Nanobody mutations at a loop and helix surface of FhuR

A phenylalanine in a loop between helices marks this site on FhuR, a protein from Hyphomicrobiales. All structures and binding effects described here are predicted, and none should be taken as an experimental result.

Target sequence: MHDLYGEGLLNALFAGLFDIGRPDGQRRRAPLSRRKLRLVTDYIDAHCLGKIRLADLAGLTGLSETATSHAFKAATGVPPHRWQMQARVRKIQAMMAHEQASLGDIAEATGFFDQAHLTRVFKSIVGLTPGAWMAAHRRQ

Starting nanobody: EVQLVESGGGLVQAGESLRLSCAASGSIEEFNLLGWYRQPPGKQREGVAAIVLFDELEYAESVKGRFAISKANAKNTVYLQMNSLRPEDTAVYYCKVAKGLDYYWGQGTQVTVSS

Predicted structure:
């Protein structure tokens, strides 16, 4: 009996926290649950080297494509395509740290047009060129 | 597995135009890179133009304003319009597509630009 009341009270508290009866202005941009946010970020991280369709993300959130993009940006501070590019840069950083491959070889292996394209994307995300970043993170 | 067949190469005079086509054996909608690369005589292969993520366009500086890349998803075909051709554009032109870590090259088509 206490477990039923406790479980019911906890469910009512969660329902109250996510009450869809909010004023209309607040309902126009429904937030992502913590679980749905994790599903989307995990999906982007796992597929970052390939093409990601906004429709696939919308399938994970249960929202429209537009609503998914807005809710994702509200939750993370960046739109999904920016998150994907950040994830690609993280993979490049890992490859630079653990491999002897040239930046040209890394660009080819990760679906960039060429080394110059990789460098521009890397700098736009990190603020440094790949070479400068490696020098700043080098150990003796 | 995807096969790529380039066509449209040939011998032209400087200042003329050519349009290259790359027909894929399957859908090109799934690829995050659709590109053209070239290998000039005695030189390494270099990038020419590509459609990358979010349908953004990349061009080598040497071809900007003269070349245009495009695609027709319904025809599974990637195009390279080459205008104002110069003798230094002489090369074997290759089509490349990529999906994540997998990529595929065509066999190449020769473009020769005479003065």
């Amino acid at each position: 009996m206490h477990d039923l009341y406790g479980e019911g009270l906890l469910n009512a508290l969660f329902a109250g926290l996510f009450d869809i009866g909010r004023p209309d202005g607040q309902r126009r941009r429904a937030p992502l649950s913590r679980r749905k946010l994790r599903l989307v970020t995990d999906y982007i991280d796992a597929h970052c080297l390939g093409k990601i369709r906004l429709a696939d993300l919308a399938g994970l959130t249960g929202l429209s494509e537009t609503a998914t993009s807005h809710a994702f940006k509200a939750a993370t501070g960046v739109p999904p395509h920016r998150w994907q590019m950040q994830a690609r840069v993280r993979k490049i950083q890992a490859m630079m740290a653990h491999e002897q491959a040239s930046l040209g070889d890394i660009a080819e292996a990760t679906g960039f047009f060429d080394q110059a394209h990789l460098t521009r994307v890397f700098k736009s995300i990190v603020g440094l060129t790949p070479g400068a970043w490696m020098a700043a993170h080098r150990r003796q | 597995e995807v096969q790529l067949v380039e066509s449209g190469g040939g011998l032209v005079q400087a200042g003329e135009s050519l349009r290259l086509s790359c027909a894929a054996s399957g859908s090109i909608e799934e690829f995050n890179l659709l590109g053209w690369y070239r290998q000039p005589p005695g030189k390494q292969r270099e990038g020419v133009a590509a459609i990358v993520l979010f349908d953004e366009l990349e061009y080598a500086e040497s071809v900007k304003g003269r070349f245009a890349i495009s695609k027709a998803n319904a025809k599974n075909t990637v195009y390279l319009q080459m205008n104002s051709l110069r003798p230094e554009d002489t090369a074997v032109y290759y089509c490349k597509v990529a999906k994540g870590l997998d990529y595929y090259w065509g066999q190449g088509t020769q473009v020769t630009v005479s003065s």

Numbering is sequential along each chain. The nanobody begins with CDR1 beside target Leu49 to Lys51, CDR3 against target Leu49 and Glu108, and CDR2 reaching from target His81 to that phenylalanine, Phe113. Mutations are always in the binder, and each mutant is compared with the parent sequence, the best design so far.

Mutant 1 is N32D/F54H/G100N. Asn32 in CDR1 hydrogen-bonds to the target Leu49 backbone, Phe54 in CDR2 rests on target His81 and Met85, and Gly100 in CDR3 grazes the target. The mutant scores far below the parent sequence. Asp32 bonds to the target Lys51 backbone instead, and His54 moves to Lys51. Leaving the His81/Met85 patch is one plausible cost.

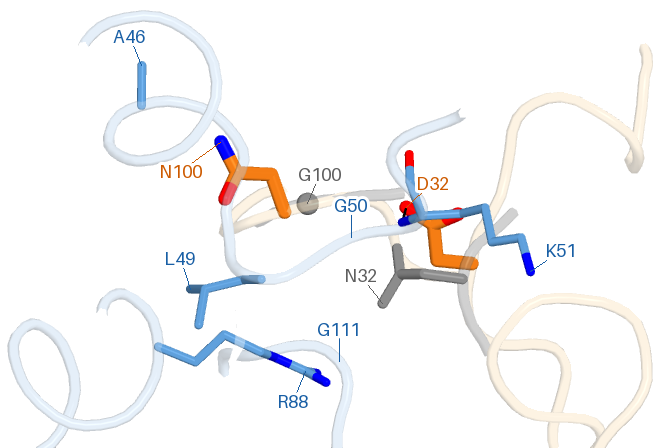
N32D and G100N near target Leu49, Gly50 and Lys51, with old side chains gray, new ones orange and target residues blue. Dashes in these pictures mark polar contacts in a single prediction; the description keeps to bonds found in a majority of the models.

Mutant 2 is A50W/L53M/Y103G. In CDR2, Ala50 meets target Phe113 and Leu53 meets target Arg88, while Tyr103 in CDR3 lies on target Glu108. A much weaker binder is expected, and no reliable pose emerges. Tryptophan may be too large for alanine's space.

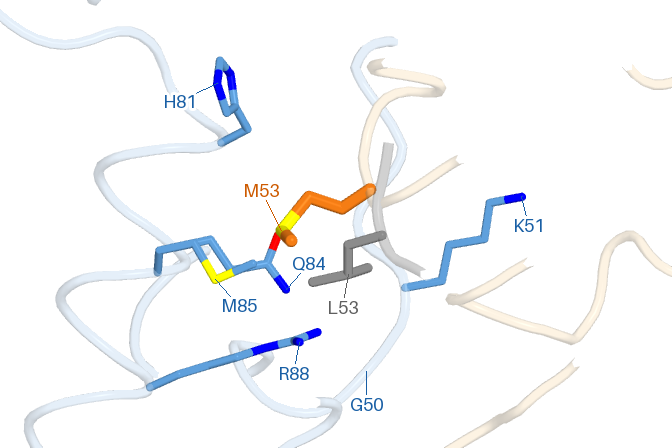
L53M with target Lys51, Gln84 and Arg88.

Mutant 3, N32V/E58T/Y103V, replaces Asn32, Tyr103 and the CDR2 residue Glu58, which pairs with target Arg120 and touches Phe113 and His117. It scores level with the parent sequence, which stays. Val32 retains target Gly50, Thr58 retains Phe113, and Val103 only brushes Glu108. The lost hydrogen bond and salt bridge seem dispensable in this combination.

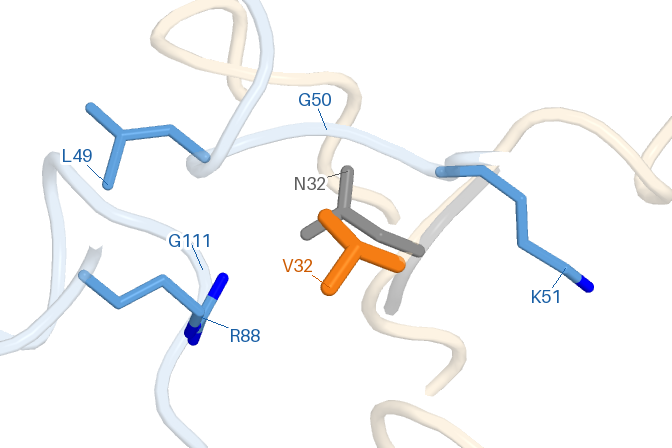
N32V with target Leu49, Gly50 and Lys51.

Mutant 4 is F31A/F54Y/Y59T. Phe31 in CDR1 grazes target Lys51, Phe54 covers target His81 and Met85, and Tyr59 in CDR2 grazes target Phe113. It scores above the parent sequence and replaces it. Tyr54 keeps the ring packing and adds a hydrogen bond to target Gln84, while binder Leu33 now reaches target Phe112. Ala31 and Thr59 remain marginal. The added hydroxyl is an attractive explanation, though it is not tested alone.

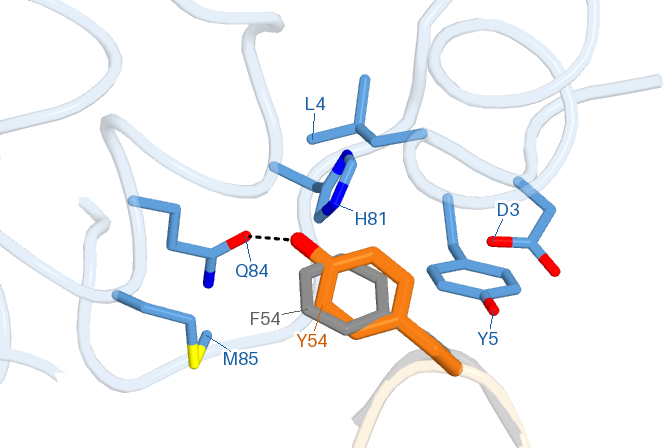
F54Y with target His81, Gln84 and Met85.

Mutant 5 is L33Y/Y103N. Leu33 in CDR1 touches target Phe112, and Tyr103 both packs against and hydrogen-bonds to target Glu108. This mutant is expected to be a stronger binder, and both mutations carry forward. Tyr33 spans target Gly111 and Phe112, and Asn103 bonds to the target Ala109 backbone. Binder Tyr54 adds a bond to the His81 backbone and Trp105 meets Glu108, while Tyr37 leaves Phe113. Broader coverage of the loop may outweigh that loss.

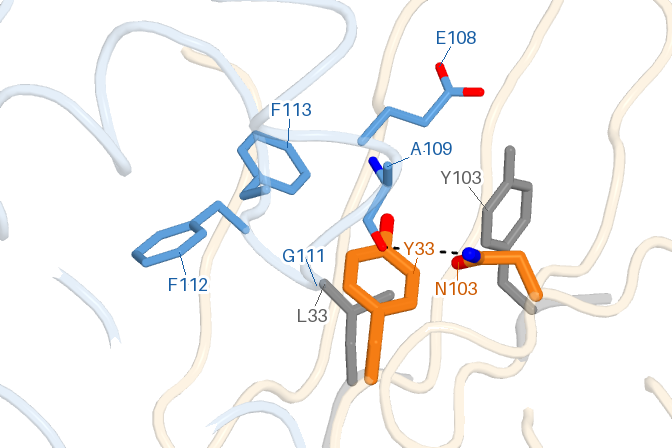
L33Y and Y103N with target Glu108, Ala109, Gly111 and Phe112.

Mutant 6, E29S/E30R, alters CDR1, where Glu29 makes a backbone hydrogen bond with target Lys51 and Glu30 hardly reaches it. The score is essentially unchanged, so the parent sequence stays. Ser29 loses the bond, and Arg30 pairs with target Asp56 but also approaches target Arg53. Attraction and repulsion may cancel.

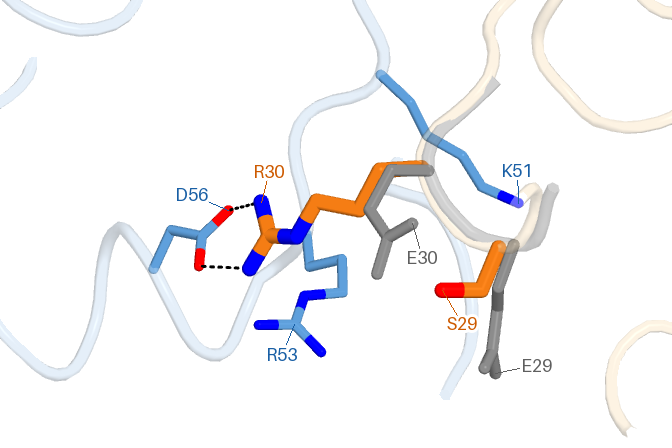
E30R and E29S with target Lys51, Arg53 and Asp56.

Mutant 7 is Y33S/T59N/N103G. Tyr33 covers target Gly111 and Phe112, Thr59 skims target Phe113, and Asn103 bonds to target Ala109. It scores far below the parent sequence. Ser33 scarcely reaches Gly111, and the other two make no lasting contact. Binder Arg45 and Lys96 also lose their links to target Glu108. The smaller residues probably leave the loop poorly held.

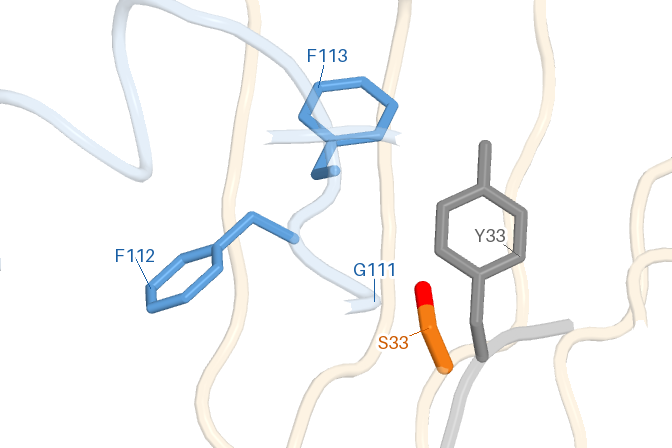
Y33S with target Gly111, Phe112 and Phe113.

Mutant 8 is Y33L/L53H/E58W. Tyr33 lies on target Gly111 and Phe112, Leu53 on target Lys51 and Arg88, and Glu58 pairs with target Arg120. The prediction is a much weaker binder. Leu33 shifts to Phe113, His53 hydrogen-bonds to Arg88, and Trp58 packs broadly without a salt bridge. These contacts apparently fail to offset the losses, which include the Arg45 and Lys96 links to target Glu108.

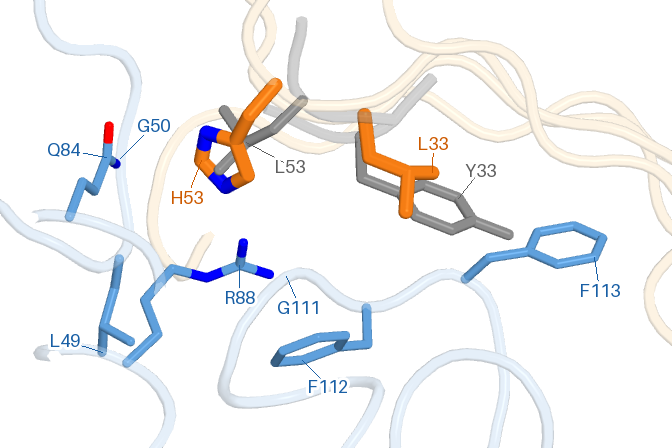
L53H and Y33L with target Arg88, Phe112 and Phe113.

Mutant 9 is E29D/Y54V/G100D. Glu29 bonds to target Lys51, Tyr54 engages target His81, Gln84 and Met85, and Gly100 skims target Leu49, Gly50 and Ala109. It scores far below the parent sequence, with its placement uncertain. Valine lacks tyrosine's reach and hydroxyl, which may contribute.

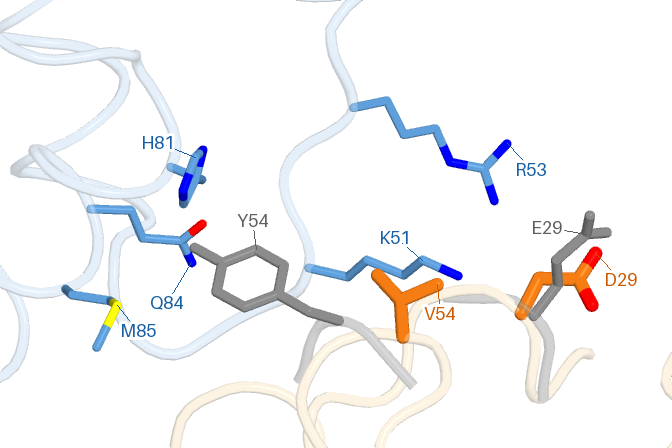
Y54V and E29D laid onto the parent's pose, with target Lys51, His81, Gln84 and Met85.

Mutant 10, Y33P/N103P, replaces the residues contacting target Gly111, Phe112 and Ala109. A weaker binder is expected. Pro33 keeps only Gly111, Pro103 grazes Glu108, and binder Asn32 trades target Leu49 for Gly111. Proline offers neither an aromatic face nor a hydrogen-bond donor, which may explain the drop.

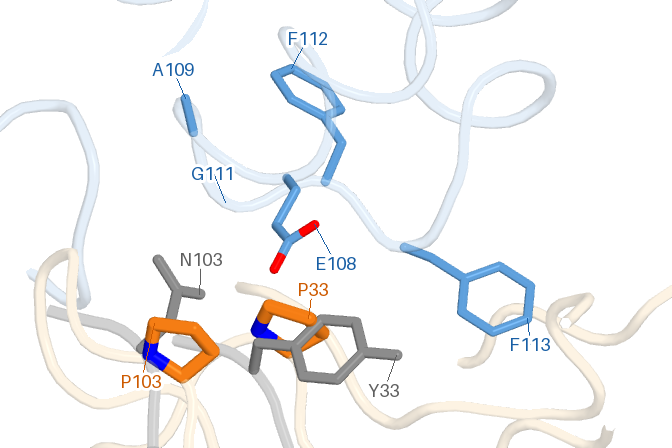
Y33P and N103P with target Glu108, Ala109, Gly111 and Phe112.

Mutant 11 is A31W/T59V, at positions that just brush target Lys51 and Phe113. It scores about the same as the parent sequence and is not kept. Both new residues remain peripheral, which probably explains why even tryptophan fits.

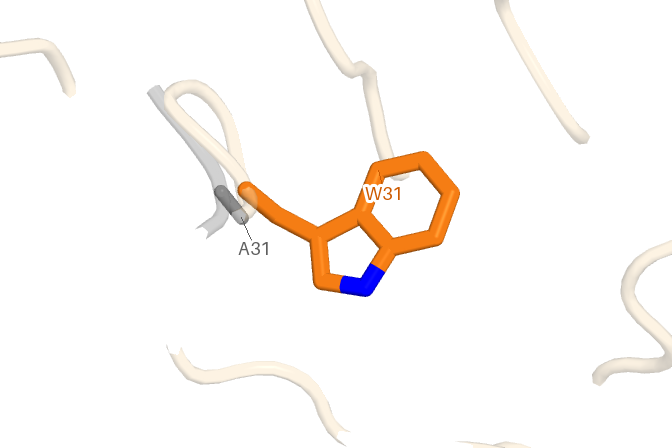
A31W, with no target residue close enough to be drawn.

Mutant 12 is Y33R/G100R. Tyr33 rests on target Gly111 and Phe112, and Gly100 lies near target Gly50. The score falls far below the parent's. Arg33 keeps the packing, bonds to the loop backbone and pairs with target Glu108, while Arg100 meets Gly50. However, binder Arg45 loses Glu108 and Tyr54 loses Met85 and its His81 bond, suggesting that the new contacts displace useful ones.

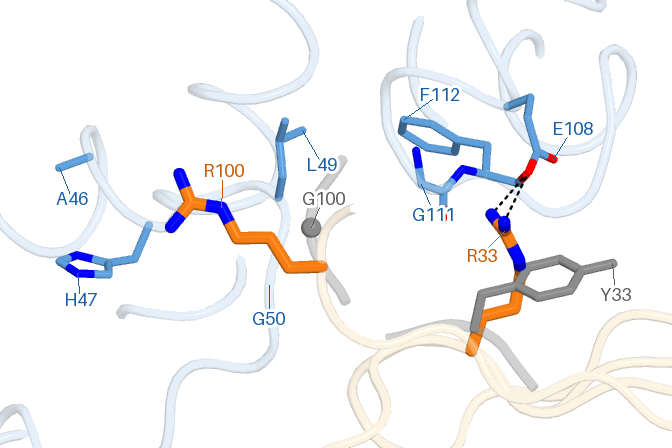
Y33R and G100R with target Gly50, Glu108, Gly111 and Phe112.

Mutant 13 is N32H/G100L. Asn32 bonds to target Leu49 and packs against Gly50, both of which Gly100 grazes. It is expected to be a much weaker binder. His32 preserves the bond and Leu100 makes little contact, so the contacts do not explain the result. CDR3 may need glycine's backbone freedom.

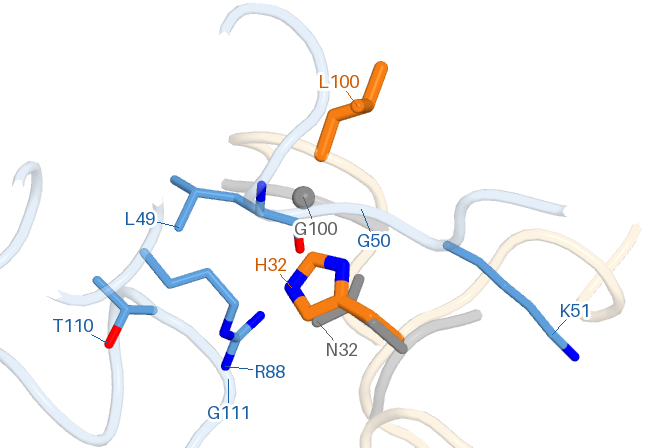
N32H and G100L with target Leu49, Gly50 and Lys51.

Mutant 14 is L53E/G100L/N103M. Leu53 lies on target Lys51 and Arg88, Gly100 skims target Leu49, and Asn103 bonds to target Ala109. It scores far below the parent sequence and has no dependable pose. Glutamate beside two positive residues does not rescue this combination, perhaps because nonpolar packing matters more there.

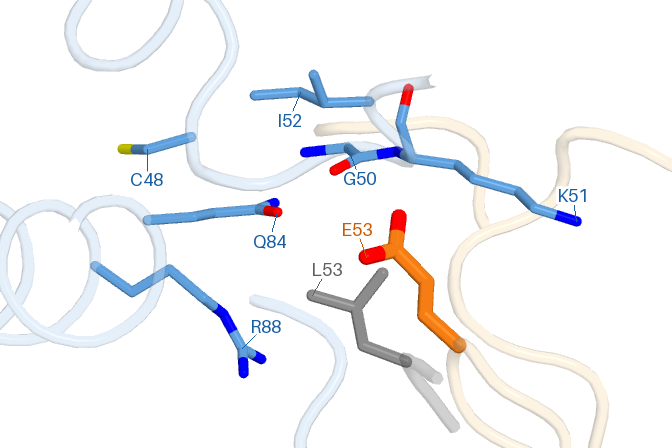
L53E laid onto the parent's pose, with target Lys51, Gln84 and Arg88.

Mutant 15 is N32D/Y33G/L101F. Asn32 and the CDR3 residue Leu101 both contact target Leu49, and Tyr33 covers target Gly111 and Phe112. Predicted binding is much weaker, with no settled pose. Disturbing both target loops at once may be responsible.

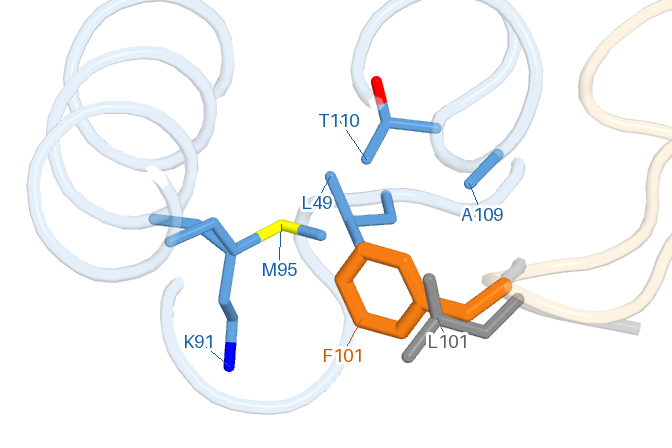
L101F laid onto the parent's pose, with target Leu49, Ala109 and Thr110.

Mutant 16 is N32F/Y33N/E58L, replacing partners of target Leu49, Phe112 and Arg120, respectively. It scores far below the parent sequence and cannot be placed reliably. Since mutant 3 tolerates losing the Arg120 salt bridge, crowding at 32 or the missing ring at 33 seems a likelier cause.

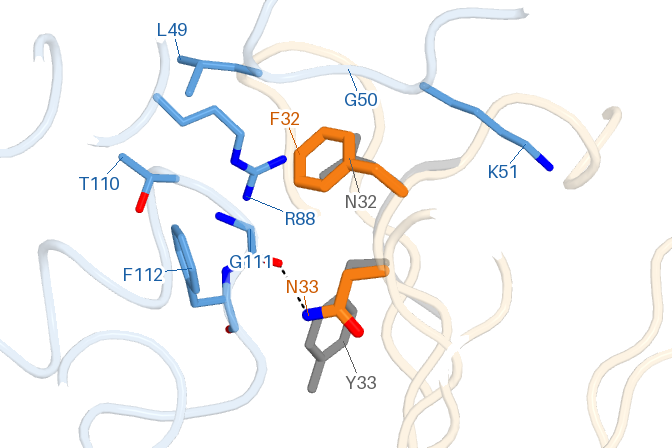
N32F and Y33N with target Leu49, Gly50, Gly111 and Phe112.

Mutant 17 is E30I/V52A/Y54K. Glu30 grazes target Lys51, Val52 in CDR2 meets target His117, and Tyr54 engages target His81, Gln84 and Met85. A much weaker binder is expected, and its pose is unresolved. Thinning CDR2's packing at both patches is a likely cause.

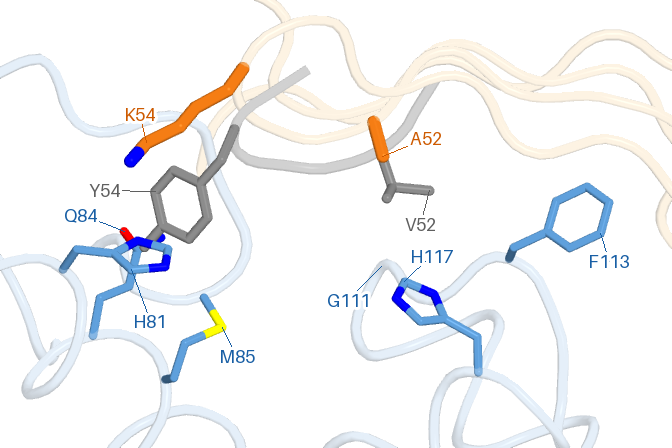
Y54K and V52A with target His81, Gln84, Met85 and His117.

The best design is mutant 5, carrying F31A/L33Y/F54Y/Y59T/Y103N. It scores above the starting nanobody, and its interface is predicted with confidence.

Final sequence: EVQLVESGGGLVQAGESLRLSCAASGSIEEANYLGWYRQPPGKQREGVAAIVLYDELETAESVKGRFAISKANAKNTVYLQMNSLRPEDTAVYYCKVAKGLDNYWGQGTQVTVSS

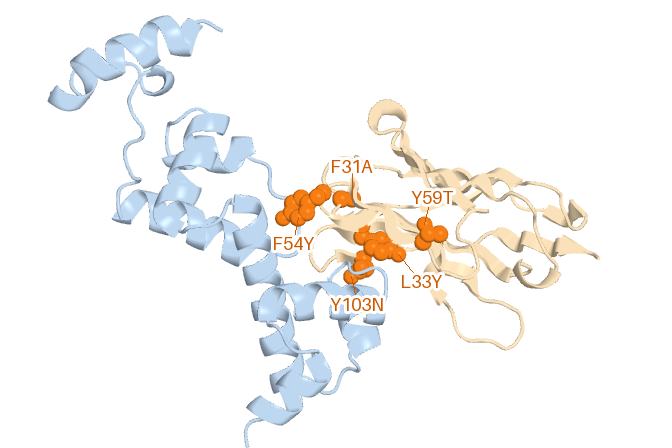
The final complex, with FhuR pale blue, the nanobody pale orange and side chains that differ from the start as orange spheres.

The predictions favor tyrosine at binder position 54, packing on target His81 and Met85 and bonding to Gln84, and another at 33, covering target Gly111 and Phe112. Target Glu108 and Ala109 suit polar partners, here binder Arg45, Lys96 and Asn103. Modest nonpolar side chains complete the interface: binder Ala50 on target Phe113, Val52 on His117, Leu53 on Lys51 and Arg88, and Leu101 on Leu49.

Binder positions 29 to 31 and 59 appear tolerant, and 32 and 58 accept valine and threonine together. The predictions argue against removing either tyrosine ring, putting bulky residues at 32, or replacing Leu53 or Gly100, even when new bonds form. Every mutant combines mutations, so these preferences for individual positions remain inferences.